Designing an antibody Fv against a DUF4440 domain-containing protein

The chemical problem at this site is a surface crowded with both kinds of charge. The target, a DUF4440 domain-containing protein from Gammaproteobacteria, presents lysines and arginines beside acidic residues, with small hydrophobic patches in between. A binder has to cover this mixture while compensating for the water it strips from polar groups.

Target sequence: MHTSLKKKLVELELYLLKADVRVSVQDLDQLIHDDFLEFGGSGISFGKKEVLKQLPREKCPEFSATAFELRHLSCDVAQLVYRATMKKPGEFITRYSLRSSLWRKSQGRWQMIFHQGTPCEPF

Starting Fv: VH: EVQLVQSGAEVKKPGESLKISCKGSGYNFTNHWIGWVRQMPGKGLEWMGDILPLNDLKTYSEKFKVQVTISADKSISTAYLQWSSLKASDTAMYYCARFFNSNSVKKGERTDYWGQGTLVTVSS VL: DIVMTQTPLSLSVTPGQPASISCRSSQSLLFDDGNTYLHWYLQKPGQSPQLLIYKVSNRASGVPDRFSGSGSGTDFTLKISRVEAEDVGVYYCSQDLLAKITFGQGTKVEIK

The predicted pose of the binder on its target:
């Protein structure tokens, strides 16, 4: 059961990292909960409206994500934690972070309601 | 071709309600943010807020968030700006606009699209 | 909110001469994606505003190459290498760094 849910949520998490998904307001609307909150690496916080405005207008970074772990918090809430690298367009520096996402099931589908990346040493 | 066509000029008295419109054509109205900009006589531009018709997600300037309501009817590709009680200080030109998404690199799409403006005059 | 401050507020230019307009933001307009979200608009007399320059230095479709933008962080400049009669109007800088947009006060450009 946890293994099946882990596979599903990892697929959704990786889907949000794809360039063709990040430019689609329709795909973003379906995957992001209306109450979404993100704490960005720079210390700013923002919600669904900022995501739907920002992602379609920015060039997609190169991402990698590994070491996924699922924490099943309730029947309708799960936390996905993982290690990520990001290389922004036009930069040579690779940024390393620990990531945490909360996913909530409502109305028959899972949507992300929280995301936070914490900068960390290379791994 | 992308077009934004606004409703005609309005002359109103203080305390009256008003709803002005902006009809979009030539693009997928549902999937693009559309915003409202105020210009008081002889003054500069002030962004009031916007809406994504897909899901009615709205952003308001703090100055305007309690003064107006932004809405959209995606079935007729129309956005609205609405006052429940007009004040003389609401006298202005009001523009709707679809602001450029710079992630697109298509030559013909590297611009904003603005409506022609709706002049609202509120006087006793 | 991010405050945008333009100088000068009014400018009279002899035809064919250069013009320069400055814009300062109350905070950096550089975002984590490497872009700086500073734009320039022109509103010609009796017309709706039109996008002139986006992301500091990129000309919008149909904008002549006599218009150029530069700057970084909080300080930005619009230059017109040779002002023509059709360039009269009010120039605005704007930012859309996050969900909200703000404009500068405007710079009125006239031919003398």
């Amino acid at each position: 059961m946890h293994t099946s849910l882990k596979k599903k949520l990892v697929e959704l998490e990786l889907y949000l990292l794809k360039a063709d998904v990040r430019v689609s307001v329709q795909d973003l609307d379906q995957l992001i909960h209306d109450d979404f909150l993100e704490f960005g690496g720079s210390g700013i916080s923002f919600g669904k409206k900022e995501v739907l405005k920002q992602l379609p207008r920015e060039k997609c970074p190169e991402f990698s994500a590994t070491a996924f772990e699922l924490r099943h918090l309730s029947c309708d809430v799960a936390q996905l934690v993982y290690r990520a690298t990001m290389k922004k367009p036009g930069e040579f520096i690779t940024r390393y972070s620990l990531r945490s996402s909360l996913w909530r099931k409502s109305q028959g589908r899972w949507q992300m309601i929280f995301h936070q990346g914490t900068p960390c040493e290379p791994f | 071709e992308v077009q934004l066509v606004q409703s005609g000029a309005e002359v109103k008295k203080p305390g009256e309600s008003l709803k002005i419109s902006c009809k979009g054509s030539g693009y997928n109205f549902t999937n693009h943010w559309i915003g409202w900009v105020r210009q008081m006589p002889g003054k500069g531009l002030e962004w009031m807020g916007d809406i994504l018709p897909l899901n009615d997600l709205k952003t308001y300037s703090e100055k305007f968030k309690v003064q107006v309501t932004i809405s959209a009817d995606k079935s007729i590709s129309t956005a609205y700006l609405q006052w429940s009680s007009l004040k003389a200080s609401d006298t202005a030109m009001y523009y709707c606009a679809r602001f450029f998404n710079s992630n697109s690199v298509k030559k013909g799409e590297r611009t904003d699209y603005w409506g022609q403006g709706t002049l609202v005059t509120v006087s006793s | 909110d991010i405050v945008m401050t333009q100088t000068p507020l009014s400018l009279s230019v002899t035809p064919g001469q250069p013009a320069s307009i400055s814009c300062r933001s109350s905070q950096s307009l550089l975002f984590d994606d490497g872009n700086t979200y500073l734009h320039w608009y022109l509103q010609k007399p009796g017309q709706s505003p039109q996008l002139l320059i986006y992301k500091v230095s990129n000309r919008a479709s149909g904008v002549p190459d006599r218009f150029s933008g530069s700057g970084s962080g909080t300080d930005f400049t619009l230059k017109i290498s040779r002002v023509e009669a059709e360039d009269v109007g009010v120039y605005y800088c704007s930012q859309d760094l996050l969900a909200k947009i703000t404009f500068g006060q405007g710079t009125k450009v006239e031919i003398k």

All structures here are computational predictions, and every outcome is calculated from the modelled interface rather than measured. Numbering is sequential along each chain. Binder residues always carry VH or VL, and unprefixed residues are the target's.

At the start, VH Asp50 forms a salt bridge with Lys53 and VL Asp96 forms one with Arg57, while VH Leu54 rests against Val25, Gln26 and Asp29. Each design is built on and compared with the reference, meaning the best design so far.

Design 1 combines VH Asn101Leu, VL Leu97Asp and VL Ala99Tyr, and is predicted to bind more weakly. VH Leu101 still lies against Arg57 but lacks the amide that bonded to the Pro56 backbone, and VH Asn103 loses its bond there too. Backbone hydrogen bonds from VL 97 to Arg57 and VL 99 to Lys53 also disappear, so the cost may be shared.

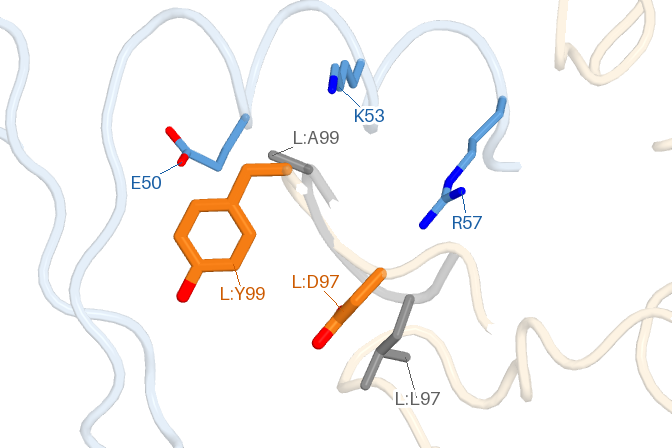
VL Ala99Tyr and VL Leu97Asp near Glu50, Lys53 and Arg57, with old side chains gray, new ones orange and target residues blue. Dashes in these pictures mark polar contacts in a single prediction; the text goes by what most predictions agree on, which may be fewer bonds.

Design 2, VL Tyr37Pro with VL Leu98Phe, is expected to hurt badly. In the reference, VL Tyr37 hydrogen-bonds to Gln54 and leans on Arg57, while VL Leu98 only grazes Ile44 and Arg57. The variant cannot be placed reliably. Proline removes the phenol and may distort the backbone, but that is an inference.

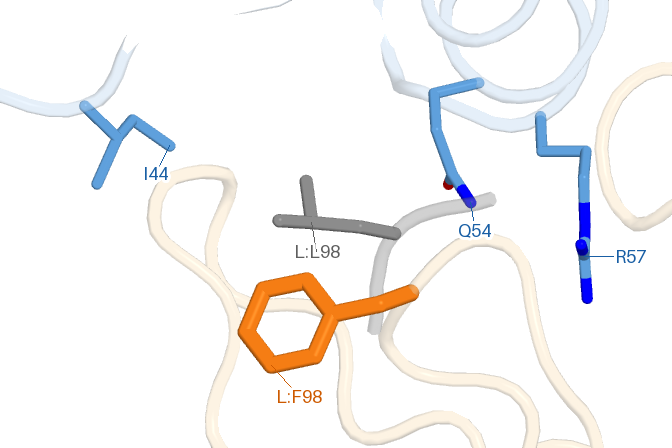
VL Leu98Phe with Ile44, Gln54 and Arg57.

Design 3 makes only VH Leu54Pro and is predicted to be severely damaging. No dependable binding geometry emerges. Proline probably cannot cover Val25, Gln26 and Asp29 as leucine does, and its constrained backbone may reshape CDR-H2.

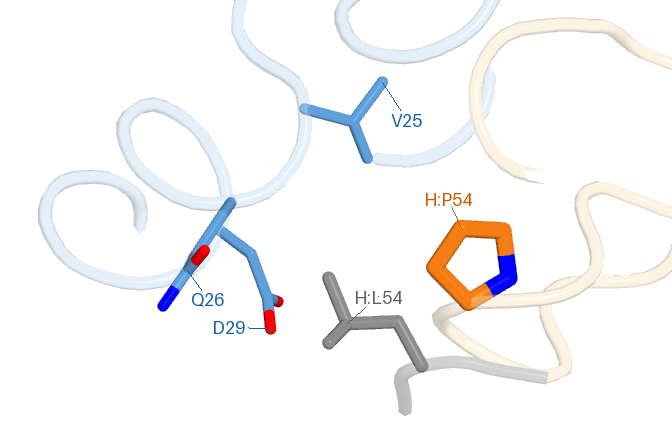
VH Leu54Pro beside Val25, Gln26 and Asp29.

Design 4 pairs VH Leu52Ile with VL Ala99Gln and is computed to be strongly unfavorable. VH Ile52 trades a faint contact with target Leu52 for packing against Val25. VL Gln99 keeps the backbone bond to Lys53 but stops packing against it. Elsewhere, VH Asn31 leaves Val25, VH Leu57 leaves Lys48 and VL Asp33 loses its bond to Gln54, suggesting a wider shift in fit.

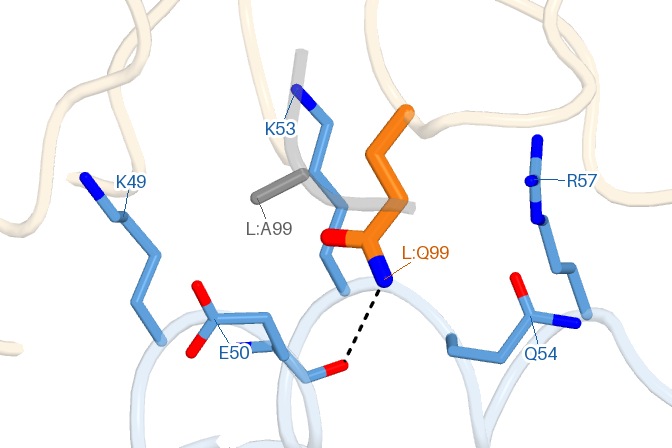
VL Ala99Gln among Lys49, Glu50, Lys53, Gln54 and Arg57.

Design 5, with VH Trp33Tyr and VL Asp96Glu, is predicted to weaken binding greatly. VH Tyr33 retains the Lys53 contact and adds a bond to the Lys49 backbone. The longer acid at VL 96, however, abandons Arg57 for Lys53, while VL Asp33 and VL Tyr37 lose contacts. Keeping a charge does not guarantee keeping its partner.

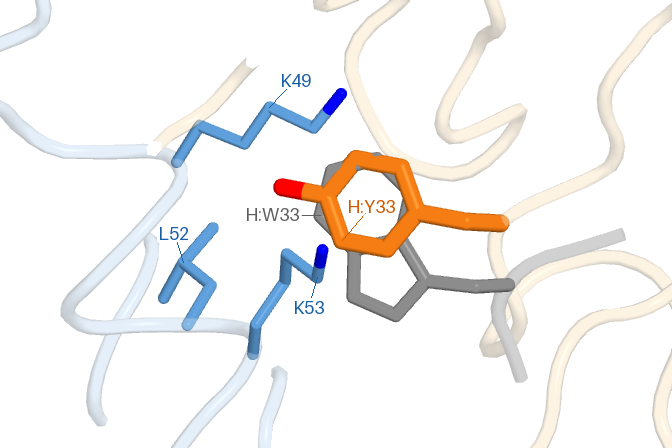
VH Trp33Tyr with target Lys49, Leu52 and Lys53.

Design 6 introduces VL Asp33Tyr and is predicted to bind more tightly. The aspartate bonds to Gln54 but sits close to the negative Glu58. Tyrosine instead lies against Met86 and Lys88, with a backbone bond to the lysine. VL Asn35 and VL Tyr37 now hydrogen-bond to Glu58, although VL Leu97 loses its bond to Arg57. Relieved repulsion and new packing plausibly explain the gain. This becomes the reference.

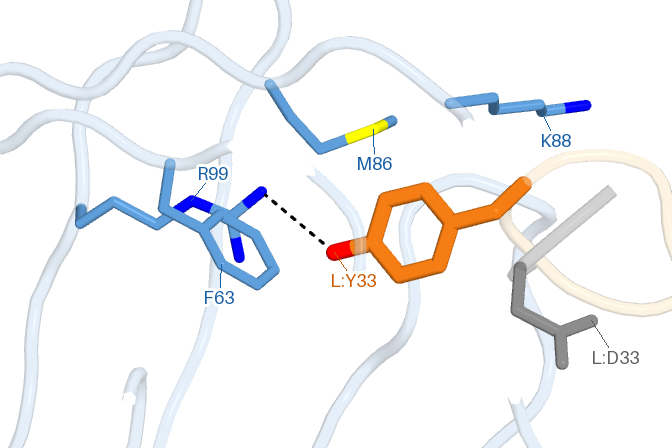
VL Asp33Tyr near Phe63, Met86, Lys88 and Arg99, with the old binder laid onto the new pose.

Design 7, VH Thr59Gln alone, is expected to hurt. In the current reference the threonine only brushes Lys49 and Lys53, whereas glutamine settles against Lys49. VL Asn35 gains packing with Glu58 and VH Asn101 loses it with Arg57. These contacts do not clearly explain the decline.

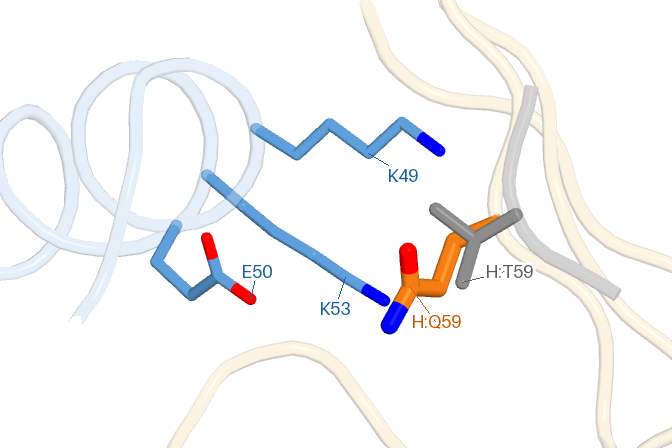
VH Thr59Gln beside Lys49, Glu50 and Lys53.

Design 8 brings together VH Leu52Val, VL Gly34Gln and VL Asp96Ser, and is predicted to be very damaging. VL Gln34 reaches Lys88 and Arg95 and bonds to Glu91, much more than glycine offers. But the shorter VH Val52 loses target Leu52, and VL Ser96 gives up the Arg57 salt bridge and the backbone bond to Gln54. New peripheral contacts apparently cannot repay those central losses.

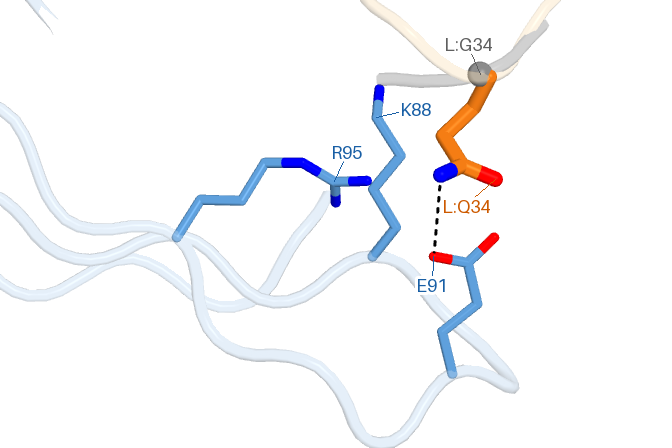
VL Gly34Gln with Lys88, Glu91 and Arg95.

Design 9 carries VH Leu54Tyr, VH Phe99Tyr and VH Ser102Glu, a set predicted to strengthen binding. VH Tyr54 covers the same three residues as leucine, though neighboring VH Asn55 loses Asp29. VH Tyr99 lies against Lys53 and Arg57, where phenylalanine has no steady contact, and aromatic rings generally suit such long cationic side chains. VH Glu102 still bonds to the Arg57 backbone and adds Glu58 packing and a bond to the Lys59 backbone. The credit cannot be divided, and all three enter the reference.

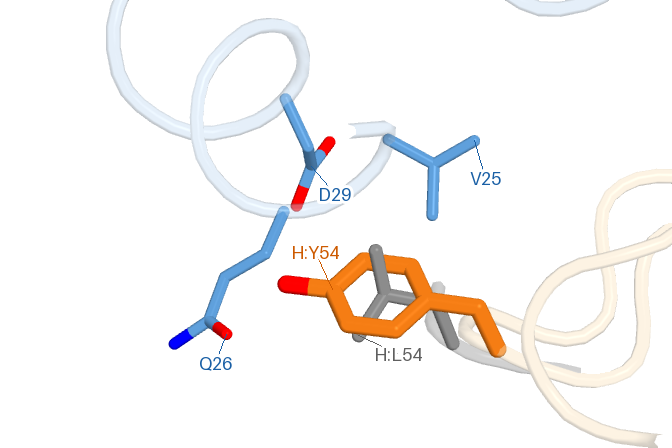
VH Leu54Tyr beside Val25, Gln26 and Asp29.

Design 10, VL Tyr33His plus VL Leu98Ala, is predicted to bind much more weakly. Histidine keeps the tyrosine's contact with Arg95 but loses Met86 and Lys88, and alanine hardly reaches Glu50, which leucine covers. The bond from VH Glu102 to Lys59 also goes. Both smaller side chains probably bury less surface.

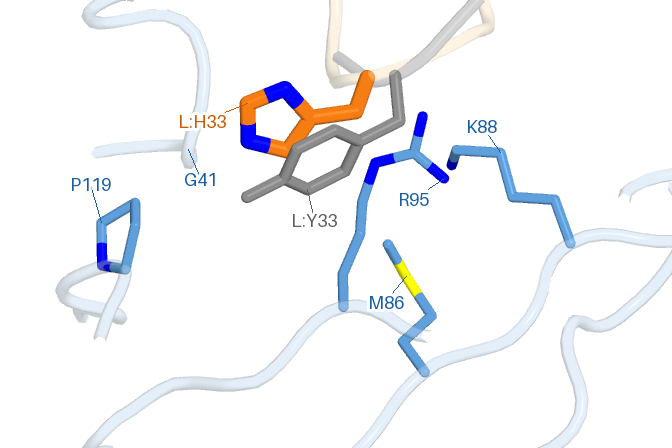
VL Tyr33His near Met86, Lys88 and Arg95.

Design 11 makes VH Tyr54Ala, VL Leu97Phe and VL Leu98Phe, and the computed effect is highly unfavorable. There is no trustworthy model of the complex to inspect. Alanine presumably uncovers the Val25 patch, while two rigid rings may crowd the places where VL Leu97 meets Ile44 and VL Leu98 meets Glu50.

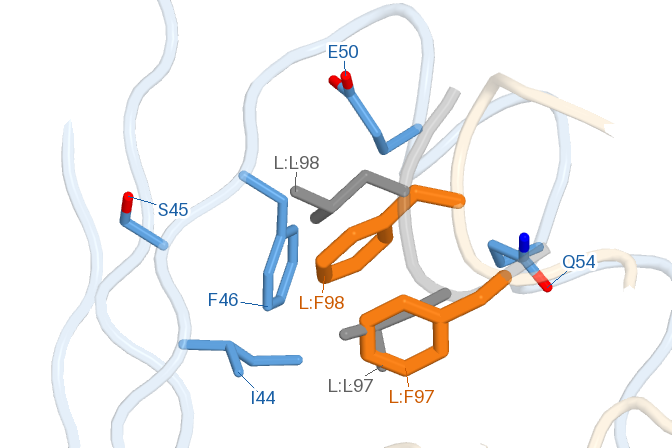
VL Leu97Phe and VL Leu98Phe near Ile44, Phe46, Glu50 and Gln54.

Design 12 combines VH Glu102Asn, VL Tyr33Asp and VL Asn35Val, and is expected to hurt severely. Again the binding geometry is unresolved. Aspartate removes the ring that meets Met86, Lys88 and Arg95, and may restore repulsion with Glu58. Valine removes a polar group near that same glutamate, which VH Glu102 also contacts in the reference.

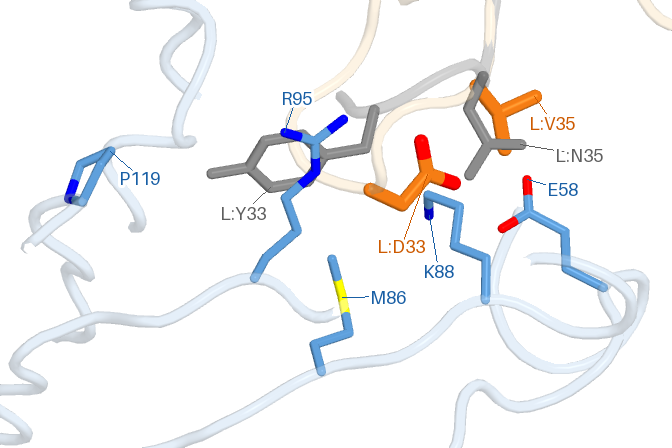
VL Tyr33Asp and VL Asn35Val near Glu58, Met86, Lys88 and Arg95, with the variant laid onto the earlier design's pose.

Design 13, comprising VH Asn31Ile, VH Glu102Asn and VL Ala99Ile, is predicted to weaken binding. Both isoleucines keep their predecessors' contacts, VH Ile31 with Val25 and VL Ile99 with Lys49, Glu50 and Lys53. VH Asn102 exchanges the bond to the Lys59 backbone for one to Glu58, and VL Phe31 leaves Ile44. No single cause stands out.

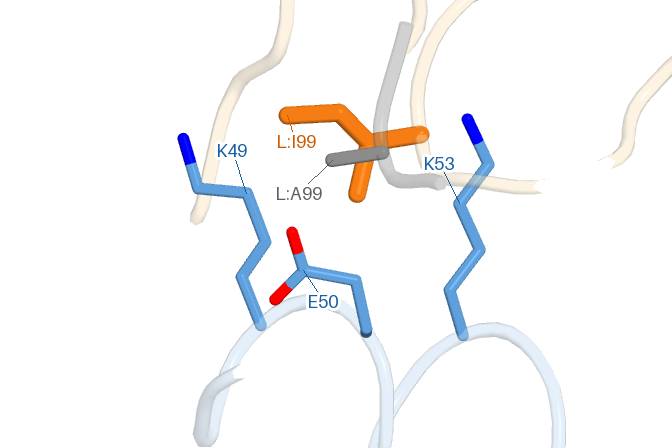
VL Ala99Ile with Lys49, Glu50 and Lys53.

Design 14 pairs VL Tyr37Arg with VL Ala99Leu and is predicted to be advantageous. Arginine replaces a hydrogen bond to Glu58 with a salt bridge and also bonds to Gln54, despite lying near the positive Arg57. VL Leu99 keeps alanine's partners. VL Asn35 gains a bond to Glu58, while VL Lys55 loses its salt bridge there, VL Tyr33 leaves Met86 and VH Glu102 loses its bond to the Lys59 backbone. Better charge pairing or fuller packing could be responsible. Both substitutions join the reference.

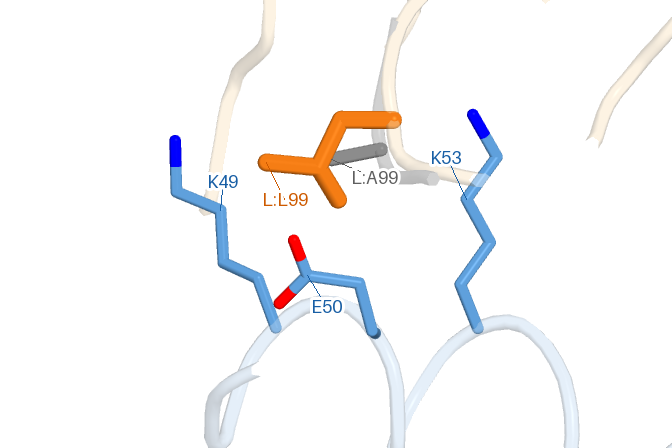
VL Ala99Leu with Lys49, Glu50 and Lys53.

Design 15, VH Asn31Asp with VH Asn103Ser, is predicted to be tolerated, with essentially no change. Either residue at VH 31 only skims Val25. Serine at VH 103 keeps the bond to the Pro56 backbone, exchanging Val23 packing and a bond to the Glu58 backbone for Glu58 packing and a backbone bond with Arg57. The trade looks even, and the reference stays.

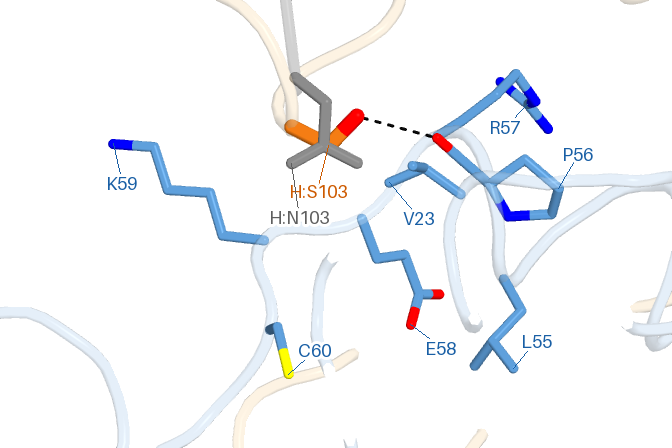
VH Asn103Ser near Val23, Pro56, Arg57 and Glu58.

Design 16 makes VH Asn103His and VL Ile101Tyr, and is computed to be about neutral. Histidine loses the Pro56 bond but adds packing with Glu58 and Lys59. Tyrosine turns a marginal Lys53 contact into a close one and bonds to Arg57. However, VH Tyr99 leaves Lys53 and VL Asp96 loses its Gln54 bond, perhaps cancelling the gains. Neither substitution is kept.

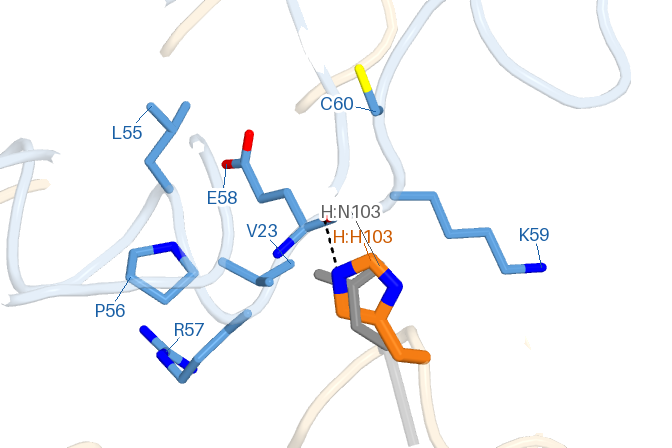
VH Asn103His near Val23, Pro56, Glu58 and Lys59.

The best overall is design 14, which has a confidently modelled interface and is predicted to bind far more tightly than the start. It carries VH Leu54Tyr, VH Phe99Tyr, VH Ser102Glu, VL Asp33Tyr, VL Tyr37Arg and VL Ala99Leu.

Final Fv: VH: EVQLVQSGAEVKKPGESLKISCKGSGYNFTNHWIGWVRQMPGKGLEWMGDILPYNDLKTYSEKFKVQVTISADKSISTAYLQWSSLKASDTAMYYCARYFNENSVKKGERTDYWGQGTLVTVSS VL: DIVMTQTPLSLSVTPGQPASISCRSSQSLLFDYGNTRLHWYLQKPGQSPQLLIYKVSNRASGVPDRFSGSGSGTDFTLKISRVEAEDVGVYYCSQDLLLKITFGQGTKVEIK

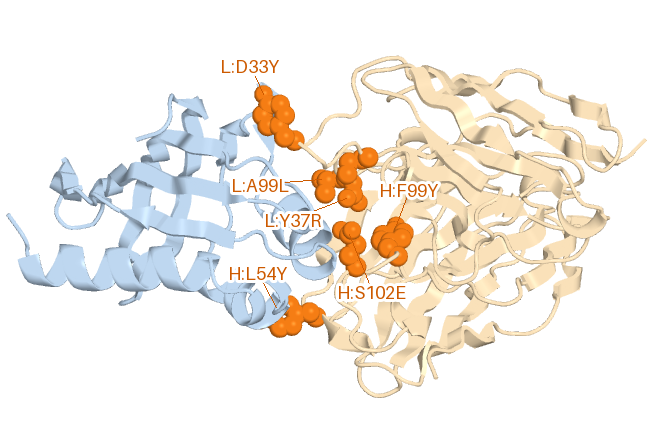
The whole final complex, with the target pale blue, the binder pale orange and side chains that differ from the start as orange spheres.

For this target, the predictions favor precisely placed charges at the center: VH Asp50 for Lys53, VL Asp96 for Arg57 and VL Arg37 for Glu58. Around them they favor aromatic cover, with VH Trp33 and VH Tyr99 against Lys53, VH Tyr54 over Val25, Gln26 and Asp29, and VL Tyr33 toward Arg95. Only the tyrosine at VL 33 has a predicted benefit isolated by a single substitution. VH 100, 102 and 103 supply hydrogen bonds along Pro56 to Lys59, largely involving backbone atoms, and VH 103 accepts several polar side chains. Leucines at VL 97 to 99 cover Ile44, Lys49 and Glu50.

The predictions argue against proline at VH 54, glutamine at VH 59 and an aspartate at VL 33 beside Glu58. With less certainty, because the substitutions come in groups, they also discourage replacing VL Asp96, putting proline at VL 37, using beta-branched residues at VH 52, shrinking the tyrosines at VH 54 and VL 33, or exchanging the leucines at VL 97 and 98.